Researcher: A single loop glutamate stands out in an otherwise helical site on our target, the anti-sigma factor antagonist from Finegoldia.

The target sequence is: MQLNYDIVTKDEIIVRVQGDLDINTCDEFRDDLLEEYNKNPKDIRIEATDLSFIDSTGLGALIKVYNEIKDNNHKIYIDNIKKHVNKVFTITEMDKIFVIKEI

The starting minibinder, 93 residues long, is: SPSPEEKEAAEELKVYADQLRELAFKIDNEILIQFIVDALLMIKEAIESGKSARVVSLIRELVEMLRDPGLSDKEKRRRAREIKRRLEAILAQ

Predicted structure:
């Protein structure tokens, strides 16, 4: 399974994602996102319209990113996430730390 | 309907789930965070399938192990992997 994404920084770090965020893709995604954050510390906004799947490894990577940015009072926003993809957040109650908008 | 034992175990699991979520925000090791997320998913499955009494001691062990400052991250990962394997076996039945 593949993940494609681009990262563009303006007033926020905007990440447009397509595909699957799982064990095969999460390490590179996390590292690239944190590399951009360290250069330009800002809120992170994930555009998730085309995010097809996320599992515990993907959520773990997002929690790691959050743990690196929270002390700067920055947040992770997830826009347009599909309901079935959002289940890993709601079941684990980790949606209380991310600002999530479902499609 | 669930037995008193199953109901009590489910309530214990909800308390452990709260503790696991708190740990996820204090632990700097992503692999340990991943095991926490896996555990949260398995807690939900256990409660929904009436298997709380069968898993509660393993979840307690996981929480206690993750909080043990005397264990290295390497040893914590080894033990978490074994606990996860045992949880998966129970839930697959």

Modeller: That glutamate is target E93, which forms a salt bridge with binder R21. The binder meets the site with its first two helices and the loop between them. All structures and outcomes here come from computation, not measurement.

Researcher: Does the binder change F25R+D28E+L40A strengthen or weaken the complex?

Modeller: It greatly weakens the predicted complex. Originally, first-helix F25 lies against target I63, Y66, M94 and I97, loop D28 pairs with target K64, and second-helix L40 touches target T92. The variant has no reliable placement, so a charge among nonpolar groups is only one possible cause.

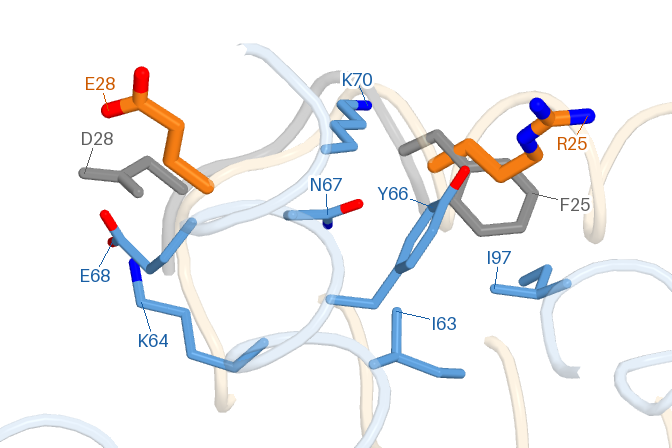
F25R and D28E near target I63, K64 and Y66, with old side chains gray, new ones orange and target residues blue. Here and below, any dashes link polar atoms that lie close in one sampled model; the text follows the consensus of the predictions, so the two can differ.

Researcher: Should L41Y count as a downgrade or an upgrade?

Modeller: A large predicted downgrade. On the second helix, both leucine and tyrosine meet target V88, I91 and T92, so the contacts don't explain it. Perhaps the bigger, hydroxyl-bearing ring fits poorly.

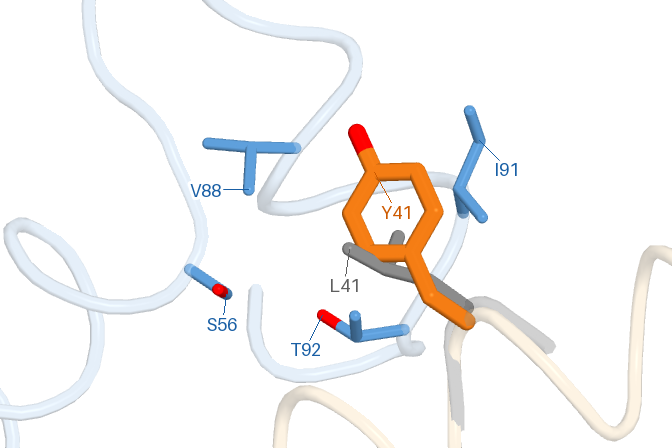
L41Y beside target V88, I91 and T92.

Researcher: Would you expect F25W+D28W+Q34Y to help engagement?

Modeller: No, it is expected to hinder it severely. Binder W25 loses target Y66 and the backbone hydrogen bond to K70, while binder W28 gives up the salt bridge. Second-helix Y34 adds hydrogen bonds to target D27 and R30, evidently without compensating.

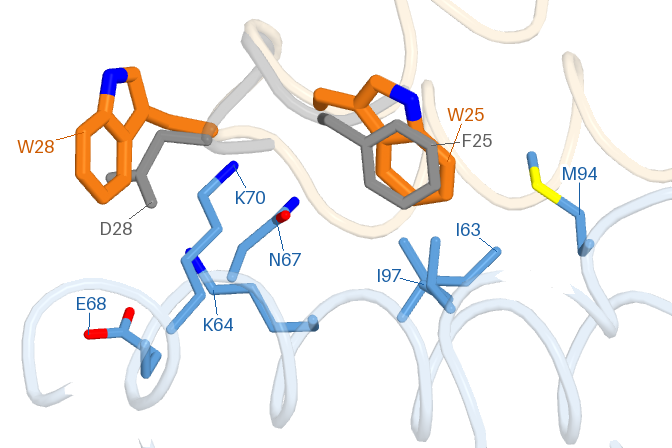
F25W and D28W near target I63, K64 and M94.

Researcher: How does F25R+I33N+L40M alter the interaction?

Modeller: The modelled interaction is sharply diminished, with no dependable bound arrangement. Second-helix I33 normally covers target G60 and I63. Making both it and binder F25 polar plausibly spoils hydrophobic packing, though no change is isolated.

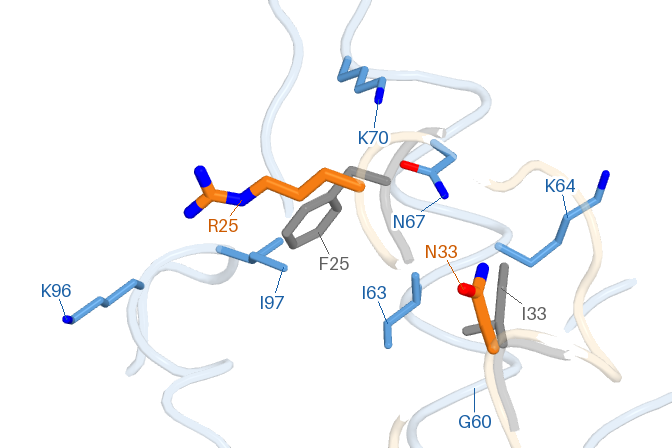
F25R and I33N near target G60, I63 and I97.

Researcher: Does N29D strengthen or weaken the complex?

Modeller: Neither, by prediction. This loop position has no persistent target contact in either form. Its neighbour D28 loses the salt bridge to target K64 at little apparent cost.

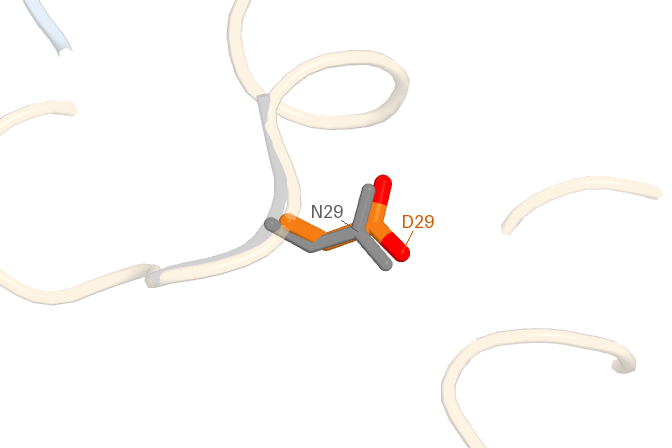
N29D, with no target residue close enough to draw.

Researcher: Is A24L+F25Y+V37A a move up or down?

Modeller: Far down, in the predictions. First-helix L24 trades a backbone hydrogen bond to target N67 for contact with I63 and M94. Binder Y25 loses target I63, Y66 and K70, and the small second-helix A37 no longer reaches target L59. New hydrogen bonds to the target backbone apparently cannot offset this. The starting sequence remains the working design.

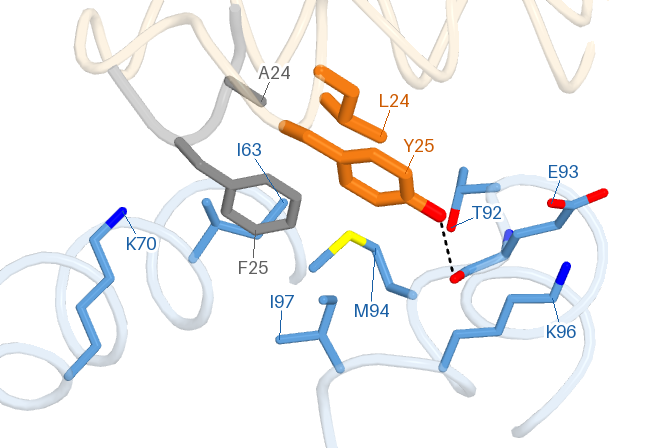
F25Y and A24L near target I63, E93 and M94.

Researcher: Would D28T+Q34S+S49T help the binder engage?

Modeller: Yes, it is predicted to help, and all three changes enter the working design. Binder T28 keeps the backbone hydrogen bond to target K64, shedding both the salt bridge and a like charge near target E68. Binder S34 still touches target T57, and second-helix T49 makes no lasting contact. Reduced repulsion may contribute, but the credit cannot be divided.

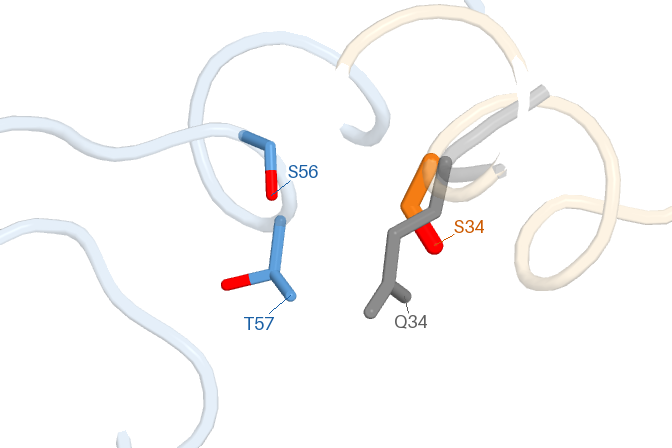
Q34S beside target S56 and T57.

Researcher: What does R21Q+E30D+I33E do to the interaction?

Modeller: It greatly diminishes predicted binding and leaves the docking uncertain. In the working design, first-helix R21 bonds to target E93 and the T92 backbone, while second-helix E30 rests against target R30 and K64. Removing the arginine's charge or putting an acid against target I63 could each be costly.

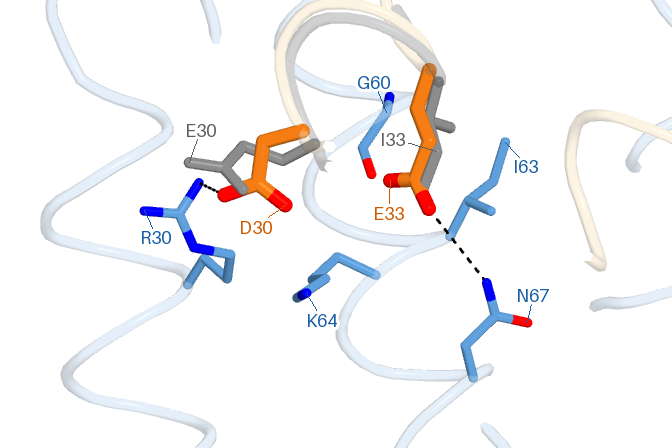
E30D and I33E near target R30, I63 and K64.

Researcher: Does A24D make the complex stronger or weaker?

Modeller: Weaker, as modelled. The backbone hydrogen bond to target N67 survives, but the aspartate now lies against target I63, probably a poor setting for a charge. Binder D18 also ends up near the similarly charged target E93.

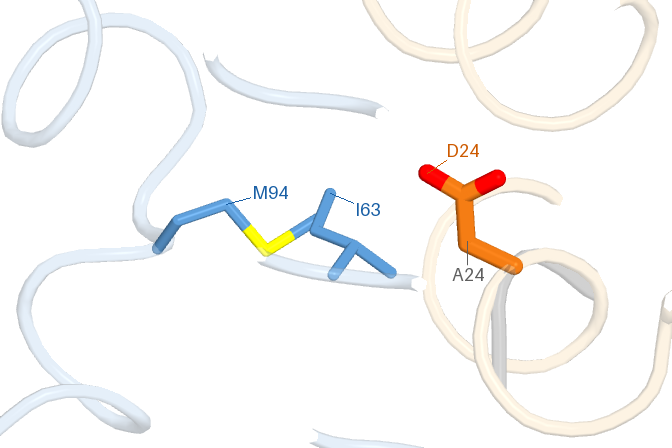
A24D beside target I63 and M94.

Researcher: Should R21I+F25L+T28P rank below or above the working design?

Modeller: It is essentially a lateral move in the predictions, so it is not kept. Binder I21 loses arginine's polar bonds but still touches target E93 and M94. Binder L25 retains target Y66, I97 and K70, and binder P28 preserves the backbone bond to target K64. The E93 salt bridge thus seems dispensable in this combination.

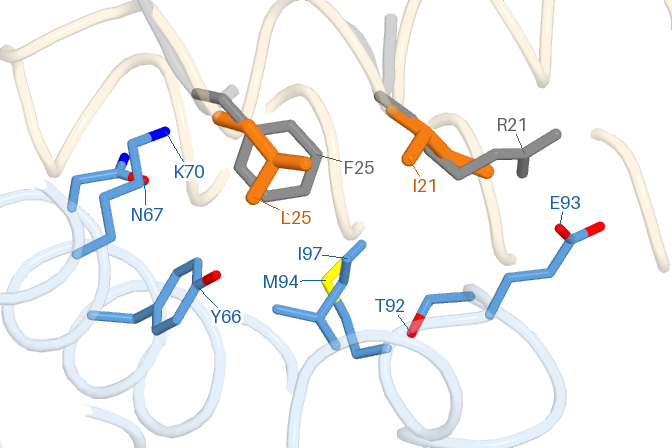
F25L and R21I near target Y66, E93 and M94.

Researcher: Do you expect I33V+D38E+L40F to aid engagement?

Modeller: No, computed engagement is far poorer. These second-helix positions ordinarily cover target I63, hydrogen-bond to S56 and touch T92, respectively. Resizing them together may upset the fit, but there is no trustworthy structure to show how.

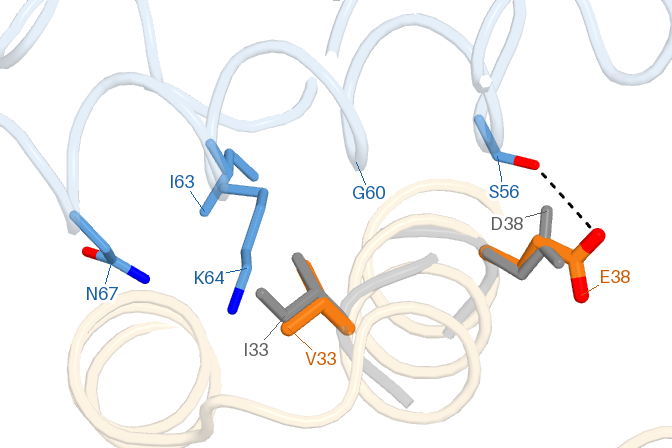
I33V and D38E near target S56, G60 and I63.

Researcher: Tell me how R21P+E30V+S34Q affects the interaction.

Modeller: The predicted interaction is much diminished. Binder P21 keeps only target M94, and proline may also distort the first helix. Binder V30 loses target R30, while binder Q34 still meets target T57.

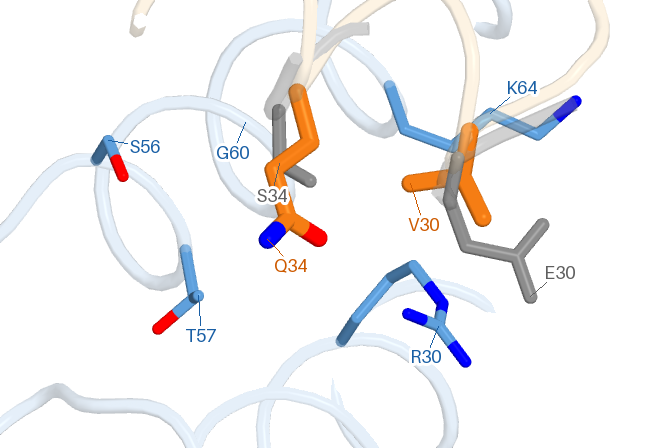
E30V and S34Q near target R30, T57 and K64.

Researcher: Does F25M strengthen or weaken the complex?

Modeller: It strengthens the predicted complex and joins the working design. Methionine keeps target Y66 and the backbone bond to K70 but loses I63, M94 and I97, while binder L40 gains target M94. A flexible chain may let the helices settle better, although the contacts alone don't establish why.

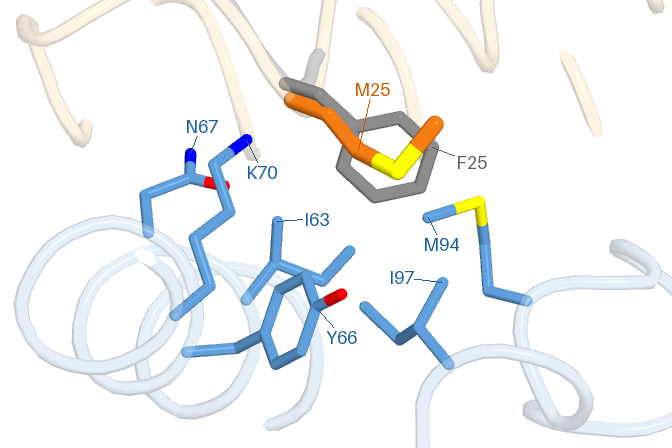
F25M near target Y66, K70 and M94.

Researcher: Is I27M+E30V+K44F a downgrade or an upgrade?

Modeller: A predicted upgrade, and the whole step is carried forward. Loop I27 only grazes target N67, whereas M27 makes a backbone hydrogen bond to it. Binder V30 retains target R30 and K64. Second-helix F44 meets target I91 as lysine does, perhaps suiting that nonpolar partner better. Their separate contributions are unknown.

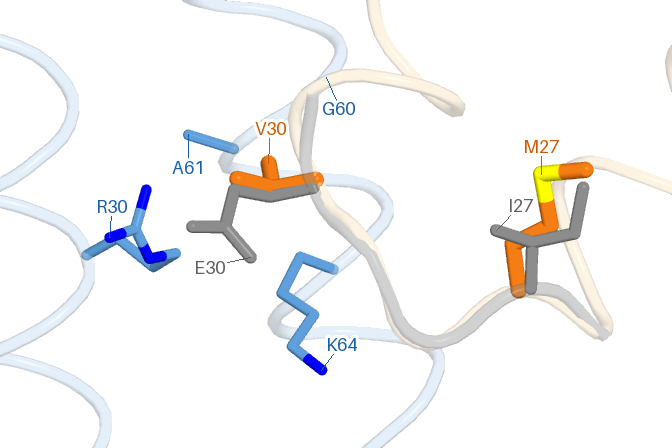
E30V and I27M with target R30, G60 and K64.

Researcher: Would you expect V37I to help?

Modeller: No, modelled engagement seems unaffected, so valine stays. Isoleucine adds target I63 to the existing S56 and L59 contacts, but binder S34 loses target T57, possibly an even trade.

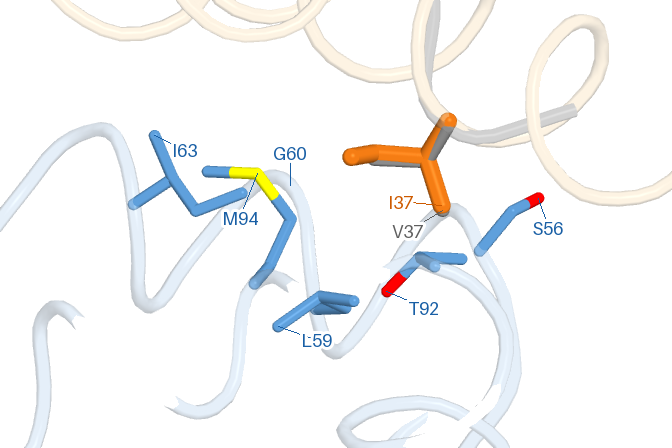
V37I beside target S56, L59 and I63.

Researcher: How does M25L+M27F+D38E alter the interaction?

Modeller: It leaves predicted binding about the same and is not adopted. The backbone bonds to target K70 and N67 persist, and binder L25 picks up target Y66 and I97. Meanwhile, binder E38 touches target S56 without aspartate's hydrogen bond, and binder S34 loses target T57.

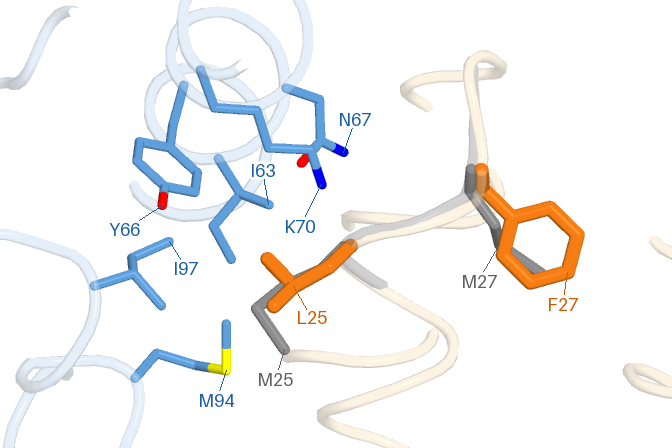
M25L and M27F near target Y66, N67 and K70.

Researcher: Does R21K+S34N+V37F tighten or loosen the complex?

Modeller: It is predicted to loosen it greatly. Binder K21 keeps the salt bridge but loses the bond to the target T92 backbone, and binder N34 stays on target T57. Binder F37 reaches additionally to target I63, T92 and M94, while binder L40 and L41 lose target M94 and V88, respectively. The ring may crowd its neighbours.

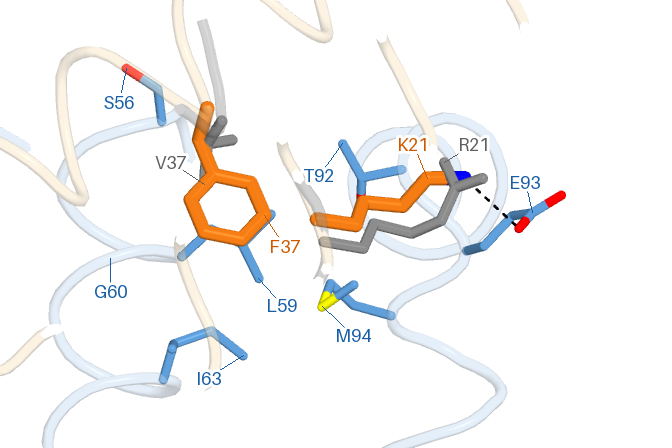
V37F and R21K near target L59, T92, E93 and M94.

Researcher: Which design is best overall?

Modeller: The one carrying F25M+I27M+D28T+E30V+Q34S+K44F+S49T. It is predicted to bind far better than the start, with a confidently modelled interface.

Its sequence is: SPSPEEKEAAEELKVYADQLRELAMKMTNVILISFIVDALLMIFEAIETGKSARVVSLIRELVEMLRDPGLSDKEKRRRAREIKRRLEAILAQ

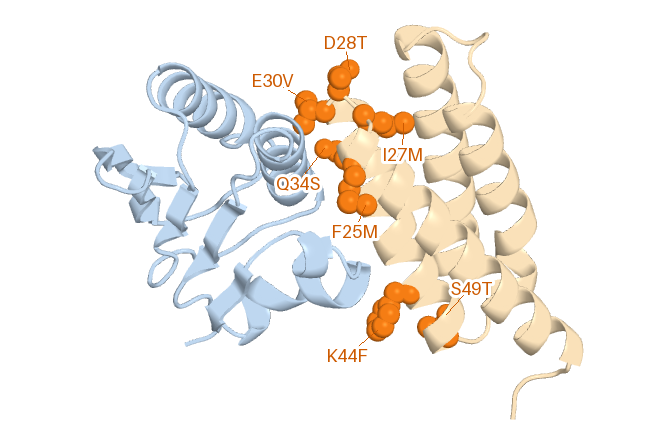
The final complex, with the target pale blue, the binder pale orange and side chains that differ from the start as orange spheres.

Researcher: What does this target want from a binder?

Modeller: The predictions favor a second helix with moderately sized aliphatic side chains: I33 over target G60 and I63, valine or isoleucine at 37 against target L59, L40 against target T92 and M94, and L41 against target V88 and I91. Binder F44 extends that nonpolar face, and binder D38 hydrogen-bonds to target S56.

On the first helix, they favor methionine over phenylalanine at 25 and alanine over aspartate at 24. Binder R21 suits target E93, though isoleucine is tolerated in one combination. The binder loop holds target K64 and N67 through backbone hydrogen bonds and accepts several uncharged side chains at 27 and 28.

They argue against tyrosine at binder position 41. Less certainly, since these changes come in groups, they also disfavor arginine or larger rings at 25, polar residues at 33, proline at 21 and phenylalanine at 37. Extra contacts alone do not reliably improve predicted binding.